The target is a cyclic-phosphate processing Receiver domain-containing protein from Rubrobacter, or possibly one domain of it. The site is mostly helical, with leucine, valine and tyrosine side chains lying among histidines and charged residues.

Target sequence: METRNQNAAESPVRLWLDDLRPVPDGWTWVKTVEEAVSLIENGRVAEASLDHDLGEGTQEGHRLVLWMAEHGLWPSEAISVHSSNPPGAERMCAVIERYGPYRRIRGTRRFVAVM

Starting minibinder, 77 residues: QLSPAMARLSEKEQREVKEELMKIVETAESSEEFLNRTIEYLKNTYGFSEKEAFEIMDIDFPEFPIYFLDYIKKKRQ

The predicted pose of the binder on its target:
Amino acid sequence: METRNQNAAESPVRLWLDDLRPVPDGWTWVKTVEEAVSLIENGRVAEASLDHDLGEGTQEGHRLVLWMAEHGLWPSEAISVHSSNPPGAERMCAVIERYGPYRRIRGTRRFVAVM
Amino acid sequence: QLSPAMARLSEKEQREVKEELMKIVETAESSEEFLNRTIEYLKNTYGFSEKEAFEIMDIDFPEFPIYFLDYIKKKRQ
């Protein structure tokens, strides 16, 4: 299929950071912080949904959130935390809320871009 | 509320943990360094498992990553 070669107008990437849960349709599955960082640095990530732990409790989700906050590089439309680790998930949410360009959707772990 | 691992430490040891983690906050040069030094300190000094060290960070010191981010962003300005 021929796509229009408009640099910044290419289809946005939706990142799923998880090692076990199946990726939703239309999302890009990544299993490491390094893969996620590579995509985010390219400026093409519109949305990410993050697990807190991958495998042996390496805390990839938390590592990624700290990296994004440290460098000021964020998905352009939204970010969510889908972890089943409540203390870790809320710690990630605290960083996103303080440093991300988002508003938290009340009662959720979903943050949507302001503006 | 203390995590089970922190509750096993004496009050003096609990203060020493907070002091050392604050020193790491103030001196780490990246988020990766902050996390690695924190986990290794807890494991090496007190013999916590990696899981226990992460639980301590999540339960007992949930604001320290934000303290680190505030410090590093100010230093880089």
């Amino acid at each position: 299929m021929e796509t229009r070669n408009q640099n910044a107008a290419e289809s946005p990437v939706r990142l799923w950071l998880d090692d076990l849960r199946p990726v939703p349709d239309g999302w890009t599955w990544v299993k490491t912080v390094e893969e996620a960082v590579s995509l985010i640095e390219n400026g093409r990530v519109a949305e990410a949904s993050l697990d807190h732990d991958l495998g042996e409790g390496t805390q990839e989700g938390h590592r990624l959130v700290l990296w994004m906050a440290e460098h000021g590089l964020w998905p352009s439309e939204a970010i969510s935390v889908h972890s089943s680790n409540p203390p870790g998930a809320e710690r990630m949410c605290a960083v996103i809320e303080r440093y991300g360009p988002y508003r938290r959707i009340r009662g959720t772990r979903r943050f949507v871009a302001v503006m | 509320q203390l995590s089970p691992a922190m509750a096993r430490l004496s009050e003096k040891e609990q203060r020493e943990v907070k002091e050392e983690l604050m020193k790491i906050v103030e001196t780490a040069e990246s988020s990766e360094e902050f996390l690695n030094r924190t986990i290794e300190y807890l494991k090496n000094t007190y013999g916590f498992s990696e899981k226990e060290a992460f639980e301590i960070m999540d339960i007992d010191f949930p604001e320290f990553p934000i303290y680190f981010l505030d410090y590093i962003k100010k230093k880089r300005q």

All structures and binding changes here come from a model's predictions, not from measurements. Each mutant is made from the working design, the best so far, and replaces it only if predicted to bind better. Mutations always refer to the binder.

## Mutant 1: S31E/D70E

Binder S31 hydrogen-bonds to target E70, while binder D70 forms a salt bridge with target R98 and hydrogen-bonds to target Y99. With S31E/D70E, predicted binding ends up far worse. The model cannot place the binder reliably. Glutamate at 31 may repel target E70, and the longer acid at 70 may fit its partners poorly.

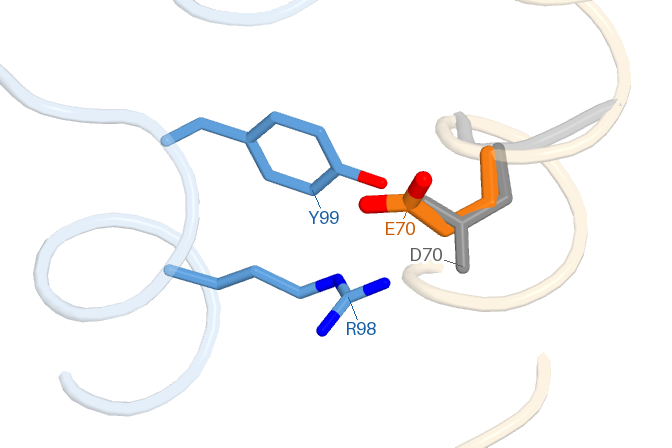
D70E overlaid on the earlier pose near target R98 and Y99, with the old side chain gray, the new one orange and target residues blue. Only one of the repeated predictions is pictured each time, with dashes for its possible hydrogen bonds; the text goes by what most predictions agree on, which may be fewer bonds.

## Mutant 2: E50R/L69F

Binder E50 has no steady partner, but L69 nestles among target L66, A69, E70 and Y99. By the model's reckoning, E50R/L69F is a far weaker binder than the working design. No dependable pose emerges, perhaps because phenylalanine is too bulky for the leucine's niche.

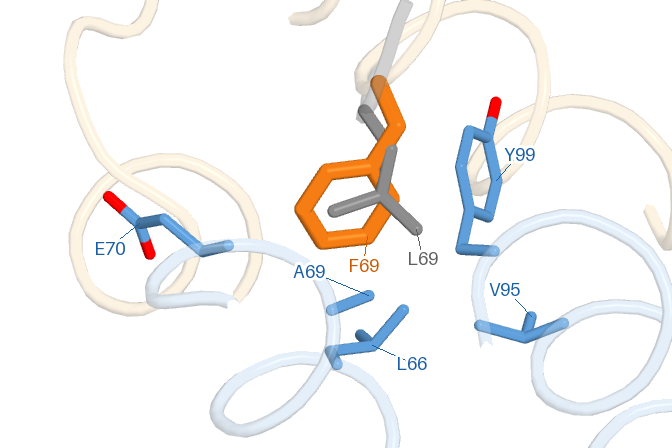
L69F among target L66, A69, E70, V95 and Y99.

## Mutant 3: S31T/F54W

Binder S31 meets target L66 and E70, and binder F54 rests against target Q59. Next to the working design, S31T/F54W is predicted to bind about equally well. Threonine keeps a hydroxyl and the hydrogen bonds to target E70, while tryptophan also reaches target H62. Losing the salt bridge between binder D58 and target R91 may offset any gain.

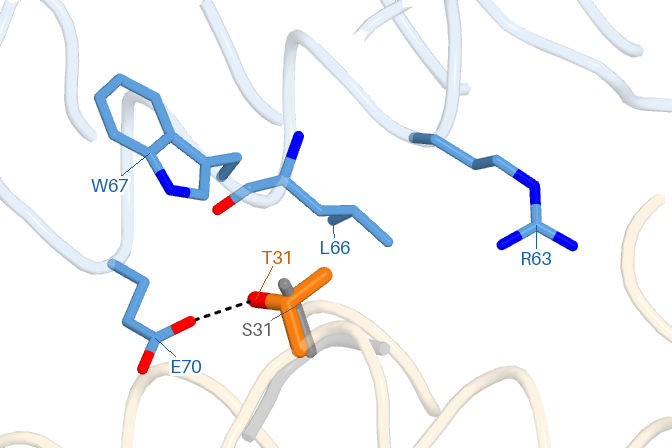
S31T beside target R63, L66, W67 and E70.

## Mutant 4: F34N/P62D

Binder F34 and P62 only graze target L66 and R91, respectively. F34N/P62D greatly loosens the predicted grip and leaves the pose uncertain. Such light contacts don't explain the loss, though the mutations might disturb the binder's own fold.

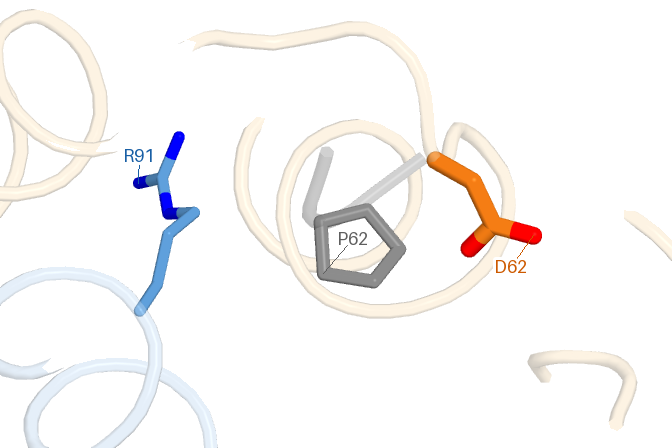
P62D overlaid on the earlier pose near target R91.

## Mutant 5: D58A/I66Y

Binder D58 touches target P87 and pairs with target R91, while binder I66 lies against target A94 and R98. In the model, D58A/I66Y performs on par with the working design. Alanine still touches R91, and tyrosine meets target V95, R98 and Y99. Either the salt bridge is dispensable or the ring compensates.

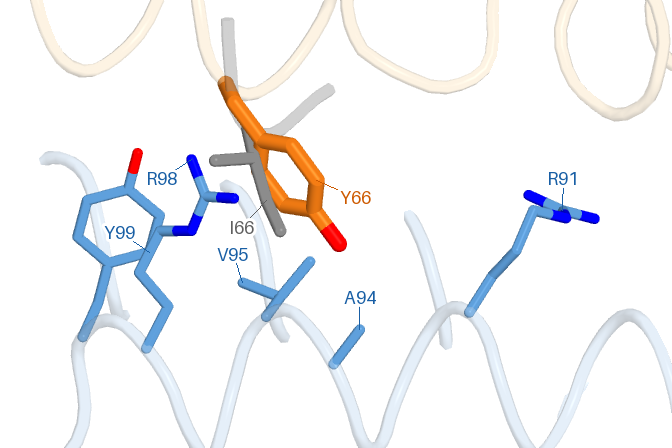
I66Y near target A94, V95, R98 and Y99.

## Mutant 6: F54L/R76Y

Binder F54 contacts target Q59, and binder R76 forms a salt bridge with target E70. As for F54L/R76Y, predicted binding ends up far worse, with no trustworthy pose. Losing the ring at 54, the positive charge at 76, or both could be responsible.

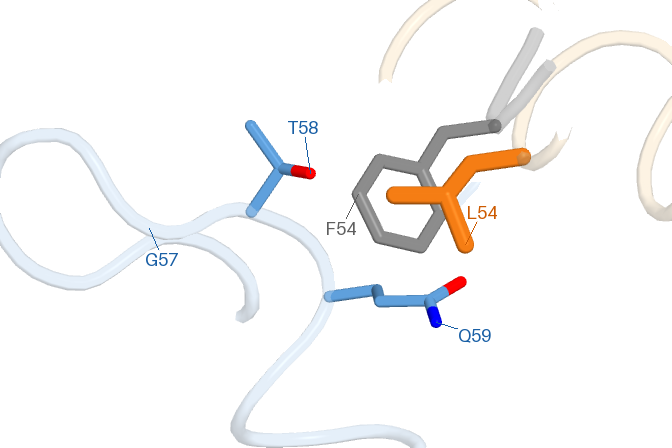
F54L beside target G57, T58 and Q59.

## Mutant 7: I59L/L69Y

Binder I59 touches target P87, and binder L69 sits between target L66 and Y99. The model rates I59L/L69Y a far weaker binder and finds no settled placement. As with L69F, a ring at 69 may crowd the site, although neither mutation is tested alone.

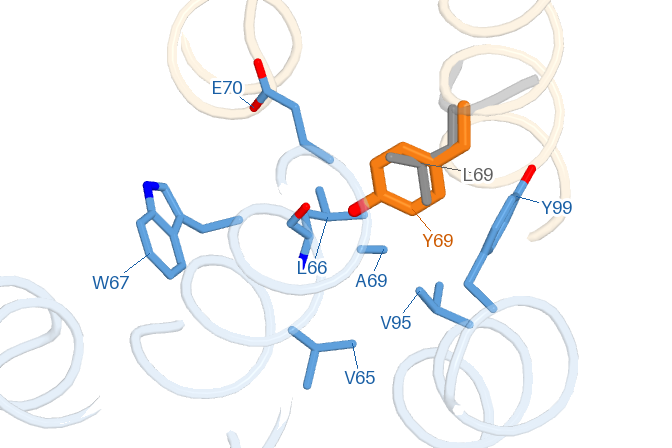
L69Y overlaid on the earlier pose among target L66, A69, E70 and Y99.

## Mutant 8: Y67E/K73I

Binder Y67 has no steady target contact, while K73 hydrogen-bonds to the backbone of target A69 and leans on target Y99. Next to the working design, Y67E/K73I is predicted to bind better, and both mutations are carried forward.

Isoleucine gives up the hydrogen bond but stays against Y99, whose ring may suit a nonpolar neighbor. Binder E67 still has no steady partner. Elsewhere, binder F54 reaches target H62, and binder D58 gains a hydrogen bond to target H52. Either mutation could contribute.

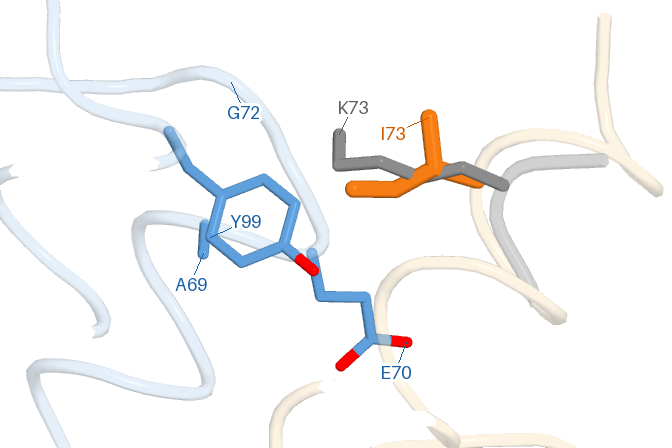
K73I near target A69, E70, G72 and Y99.

## Mutant 9: S31F/I72M

Binder S31 hydrogen-bonds to target E70, whereas binder I72 makes no lasting contact. S31F/I72M sharply loosens the modelled grip. The binder adopts a different pose, with F31 against target L66, A69, E70 and Y99, and M72 on target E70. The ring may be competing for the patch that binder L69 normally covers.

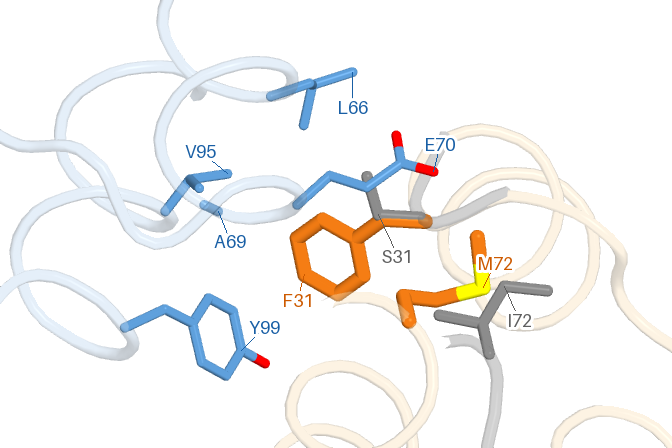
S31F/I72M near target L66, A69, E70 and Y99, with the old binder overlaid on the new pose.

## Mutant 10: D58T/R76N

Binder D58 hydrogen-bonds to target H52 and touches target P87, G88 and R91, while binder R76 pairs with target E70. D58T/R76N is predicted to perform far worse than the working design, and its placement is unresolved. Both positions lose charges that probably complement the target.

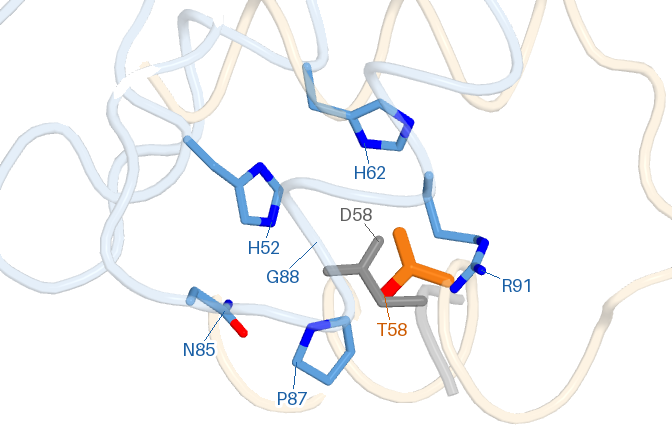
D58T overlaid on the earlier pose near target H52, H62, P87 and R91.

## Mutant 11: N36D/K51R

Binder N36 hydrogen-bonds to target R63, and binder K51 brushes target G57. With N36D/K51R, predicted binding ends up about as before. Aspartate forms a salt bridge with R63, and arginine rests on target L54. The new charge pair may add little over the hydrogen bond it replaces. Neither mutation is kept.

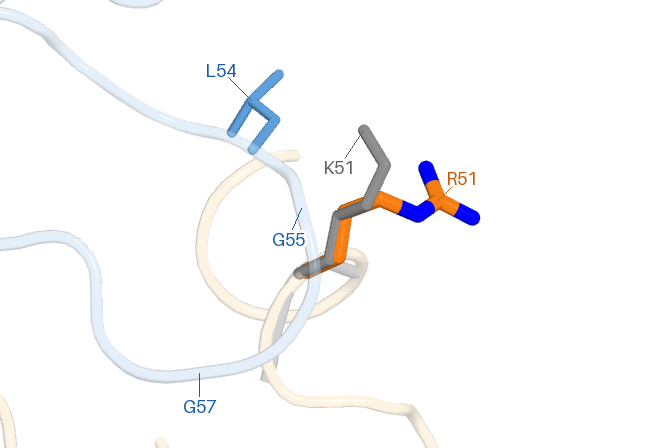
K51R beside target L54, G55 and G57.

## Mutant 12: N36T/F54H

Binder N36 bonds to target R63, while binder F54 lies across target Q59, H62 and R63. By the model's reckoning, N36T/F54H is a far weaker binder, without a reliable pose. Threonine may fall short of R63, and histidine offers a smaller, more polar ring.

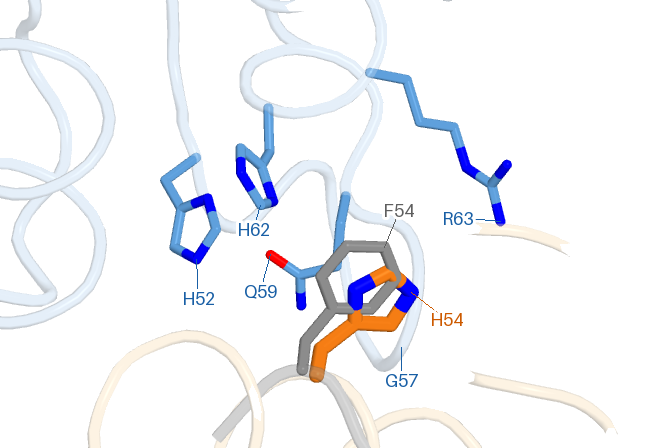
F54H overlaid on the earlier pose near target Q59, H62 and R63.

## Mutant 13: F54W/P65Y

Binder F54 contacts target Q59, H62 and R63, while binder P65 touches target L66. Compared with the working design, F54W/P65Y is expected to bind better, so both mutations are kept.

Tryptophan lies against target Q59 and H62, and tyrosine spans target H62, L66 and R91. The larger rings plausibly fill space around H62. F54W brings no net gain alongside S31T in mutant 3, but the different background prevents assigning the credit here.

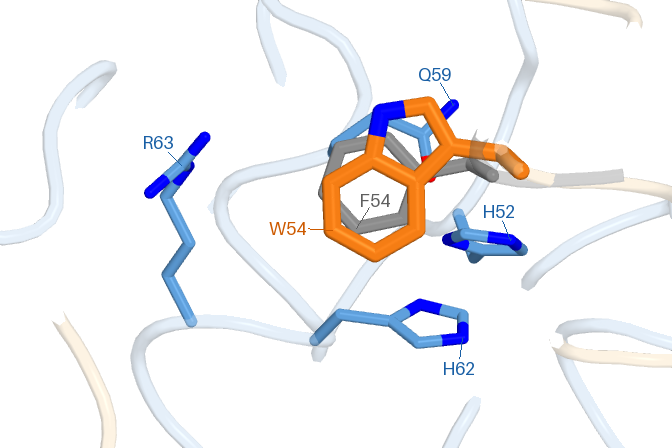
F54W beside target H52, Q59, H62 and R63.

## Mutant 14: S30M/D70Q

Binder S30, in a loop, skims target E70, while binder D70 bonds to target R98 and Y99. S30M/D70Q greatly weakens the computed grip, and no convincing pose remains. Neutral glutamine cannot keep the salt bridge to R98, a likely contributor.

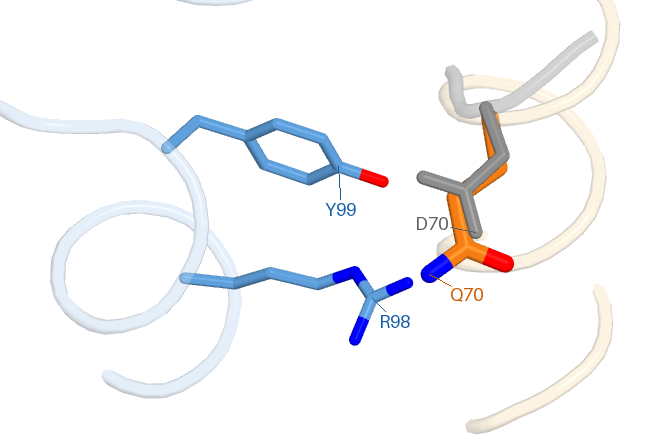
D70Q overlaid on the earlier pose near target R98 and Y99.

## Mutant 15: Y65Q/L69R

Binder Y65 spans target H62, L66 and R91, and binder L69 fills the niche lined by target L66, V95 and Y99. In the model, Y65Q/L69R performs far worse. Glutamine makes no steady contact, arginine retains only target L66 and Y99, and binder F34 and L35 lose their hold on L66. Polar side chains probably suit this greasy patch poorly.

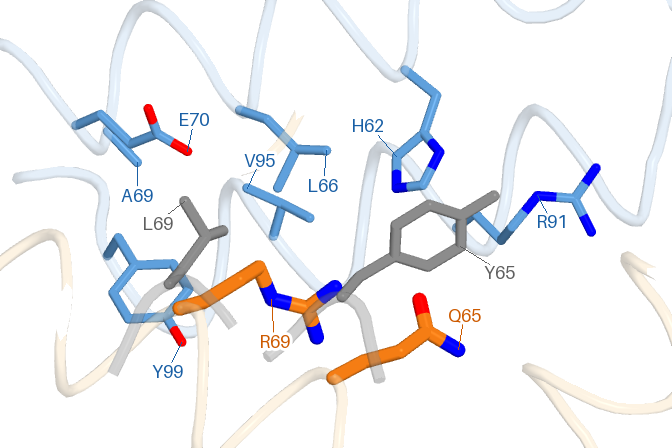
Y65Q/L69R among target H62, L66, R91 and Y99.

## Mutant 16: L35Q/D58W

Binder L35 rests on target R63 and L66, while binder D58 now hydrogen-bonds to target H52 and H62. As for L35Q/D58W, predicted binding ends up worse. Glutamine keeps only L66. Tryptophan meets target H62, L66, R91 and M92, but the H52 bond disappears. Its bulk may shift the binder, since binder S31 and F34 also part from L66.

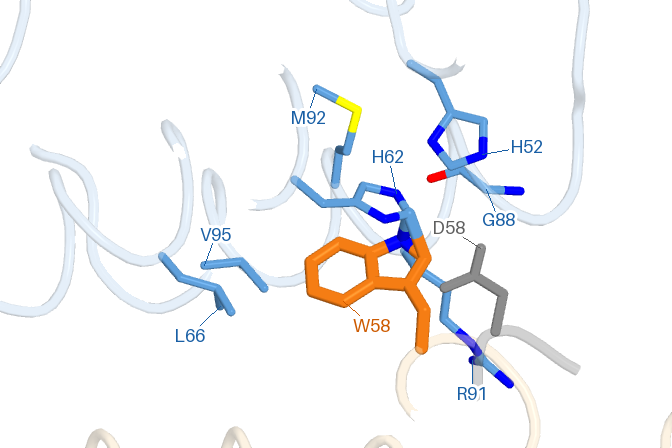
D58W near target H52, H62, L66, R91 and M92.

## Mutant 17: S31A/L35Q

Binder S31 hydrogen-bonds to target E70, and binder L35 covers target R63 and L66. The model judges S31A/L35Q a far weaker binder and cannot position it with confidence. Losing serine's hydroxyl may compound the cost of a polar residue at 35.

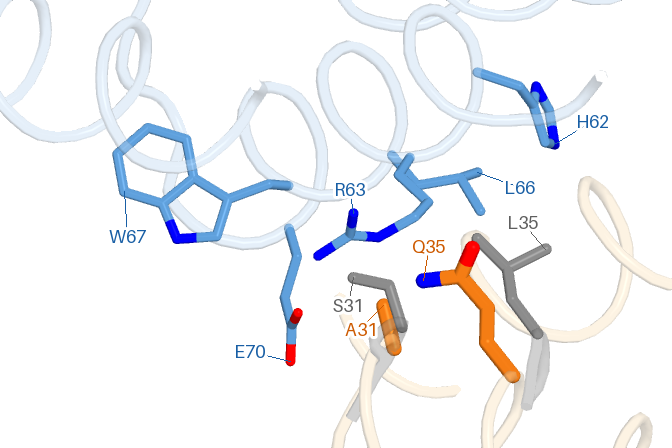
S31A/L35Q near target R63, L66 and E70.

## Mutant 18: L35H/Y65A

Binder L35 and Y65 both touch target L66, with Y65 also reaching target H62 and R91. Next to the working design, L35H/Y65A is predicted to bind worse. Histidine contacts only target R63, and alanine scarcely reaches H62 and L66. Thinner coverage of L66 is a likely cause.

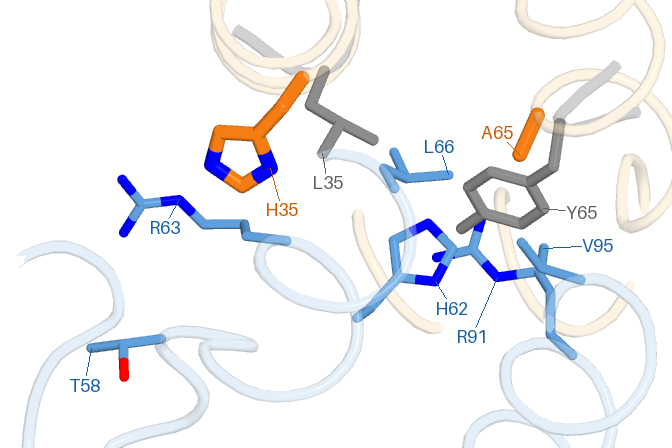
L35H/Y65A near target H62, R63, L66 and R91.

## Mutant 19: I66L/I73M

Binder I66 lies against target R98 and Y99, and binder I73 also touches Y99. I66L/I73M leaves the predicted grip about as it was, so neither is kept. Leucine additionally reaches target A94 and V95, and methionine target A69 and E70. These positions seem to tolerate similar nonpolar residues without profiting from the added contacts.

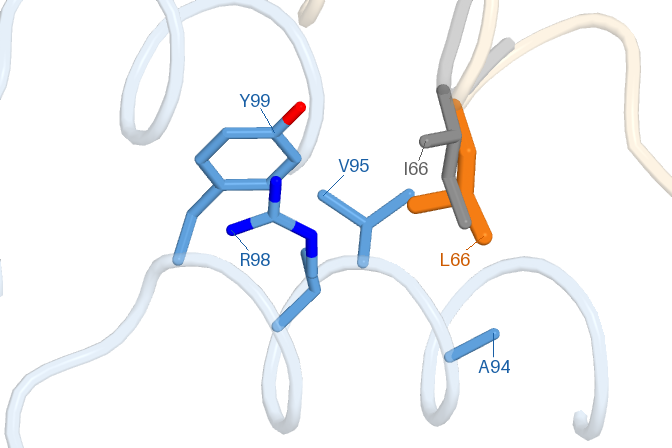
I66L beside target A94, V95, R98 and Y99.

## What the target wants

The best design carries F54W/P65Y/Y67E/K73I. It is predicted to bind far better than the start, with a confidently modelled interface.

Final sequence: QLSPAMARLSEKEQREVKEELMKIVETAESSEEFLNRTIEYLKNTYGFSEKEAWEIMDIDFPEFYIEFLDYIIKKRQ

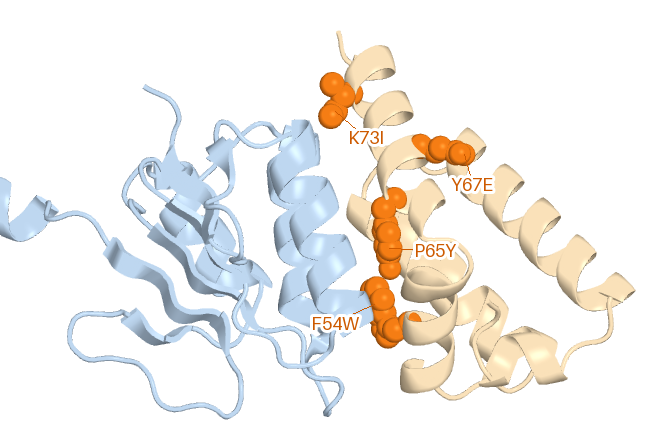
The final complex, with the target pale blue, the binder pale orange and side chains that differ from the start as orange spheres.

Because the mutations come in pairs, lessons about single positions are inferences. The predictions favor a nonpolar center over target L66 and Y99: leucines at binder positions 35 and 69, supported by hydrophobic residues at 66 and 73. Around target H62, they favor large aromatics, with tryptophan at binder position 54 and tyrosine at 65.

Around that center, they favor matched polar partners: a small hydroxyl at binder position 31 and arginine at 76 for target E70, aspartate at 70 for target R98 and Y99, and aspartate at 58 for target H52 and H62, though alanine is tolerated there in one early mutant.

They argue against rings or charge at binder position 69, bulk or negative charge at 31, polar residues at 34 and 35, and shrinking the aromatics at 54 and 65.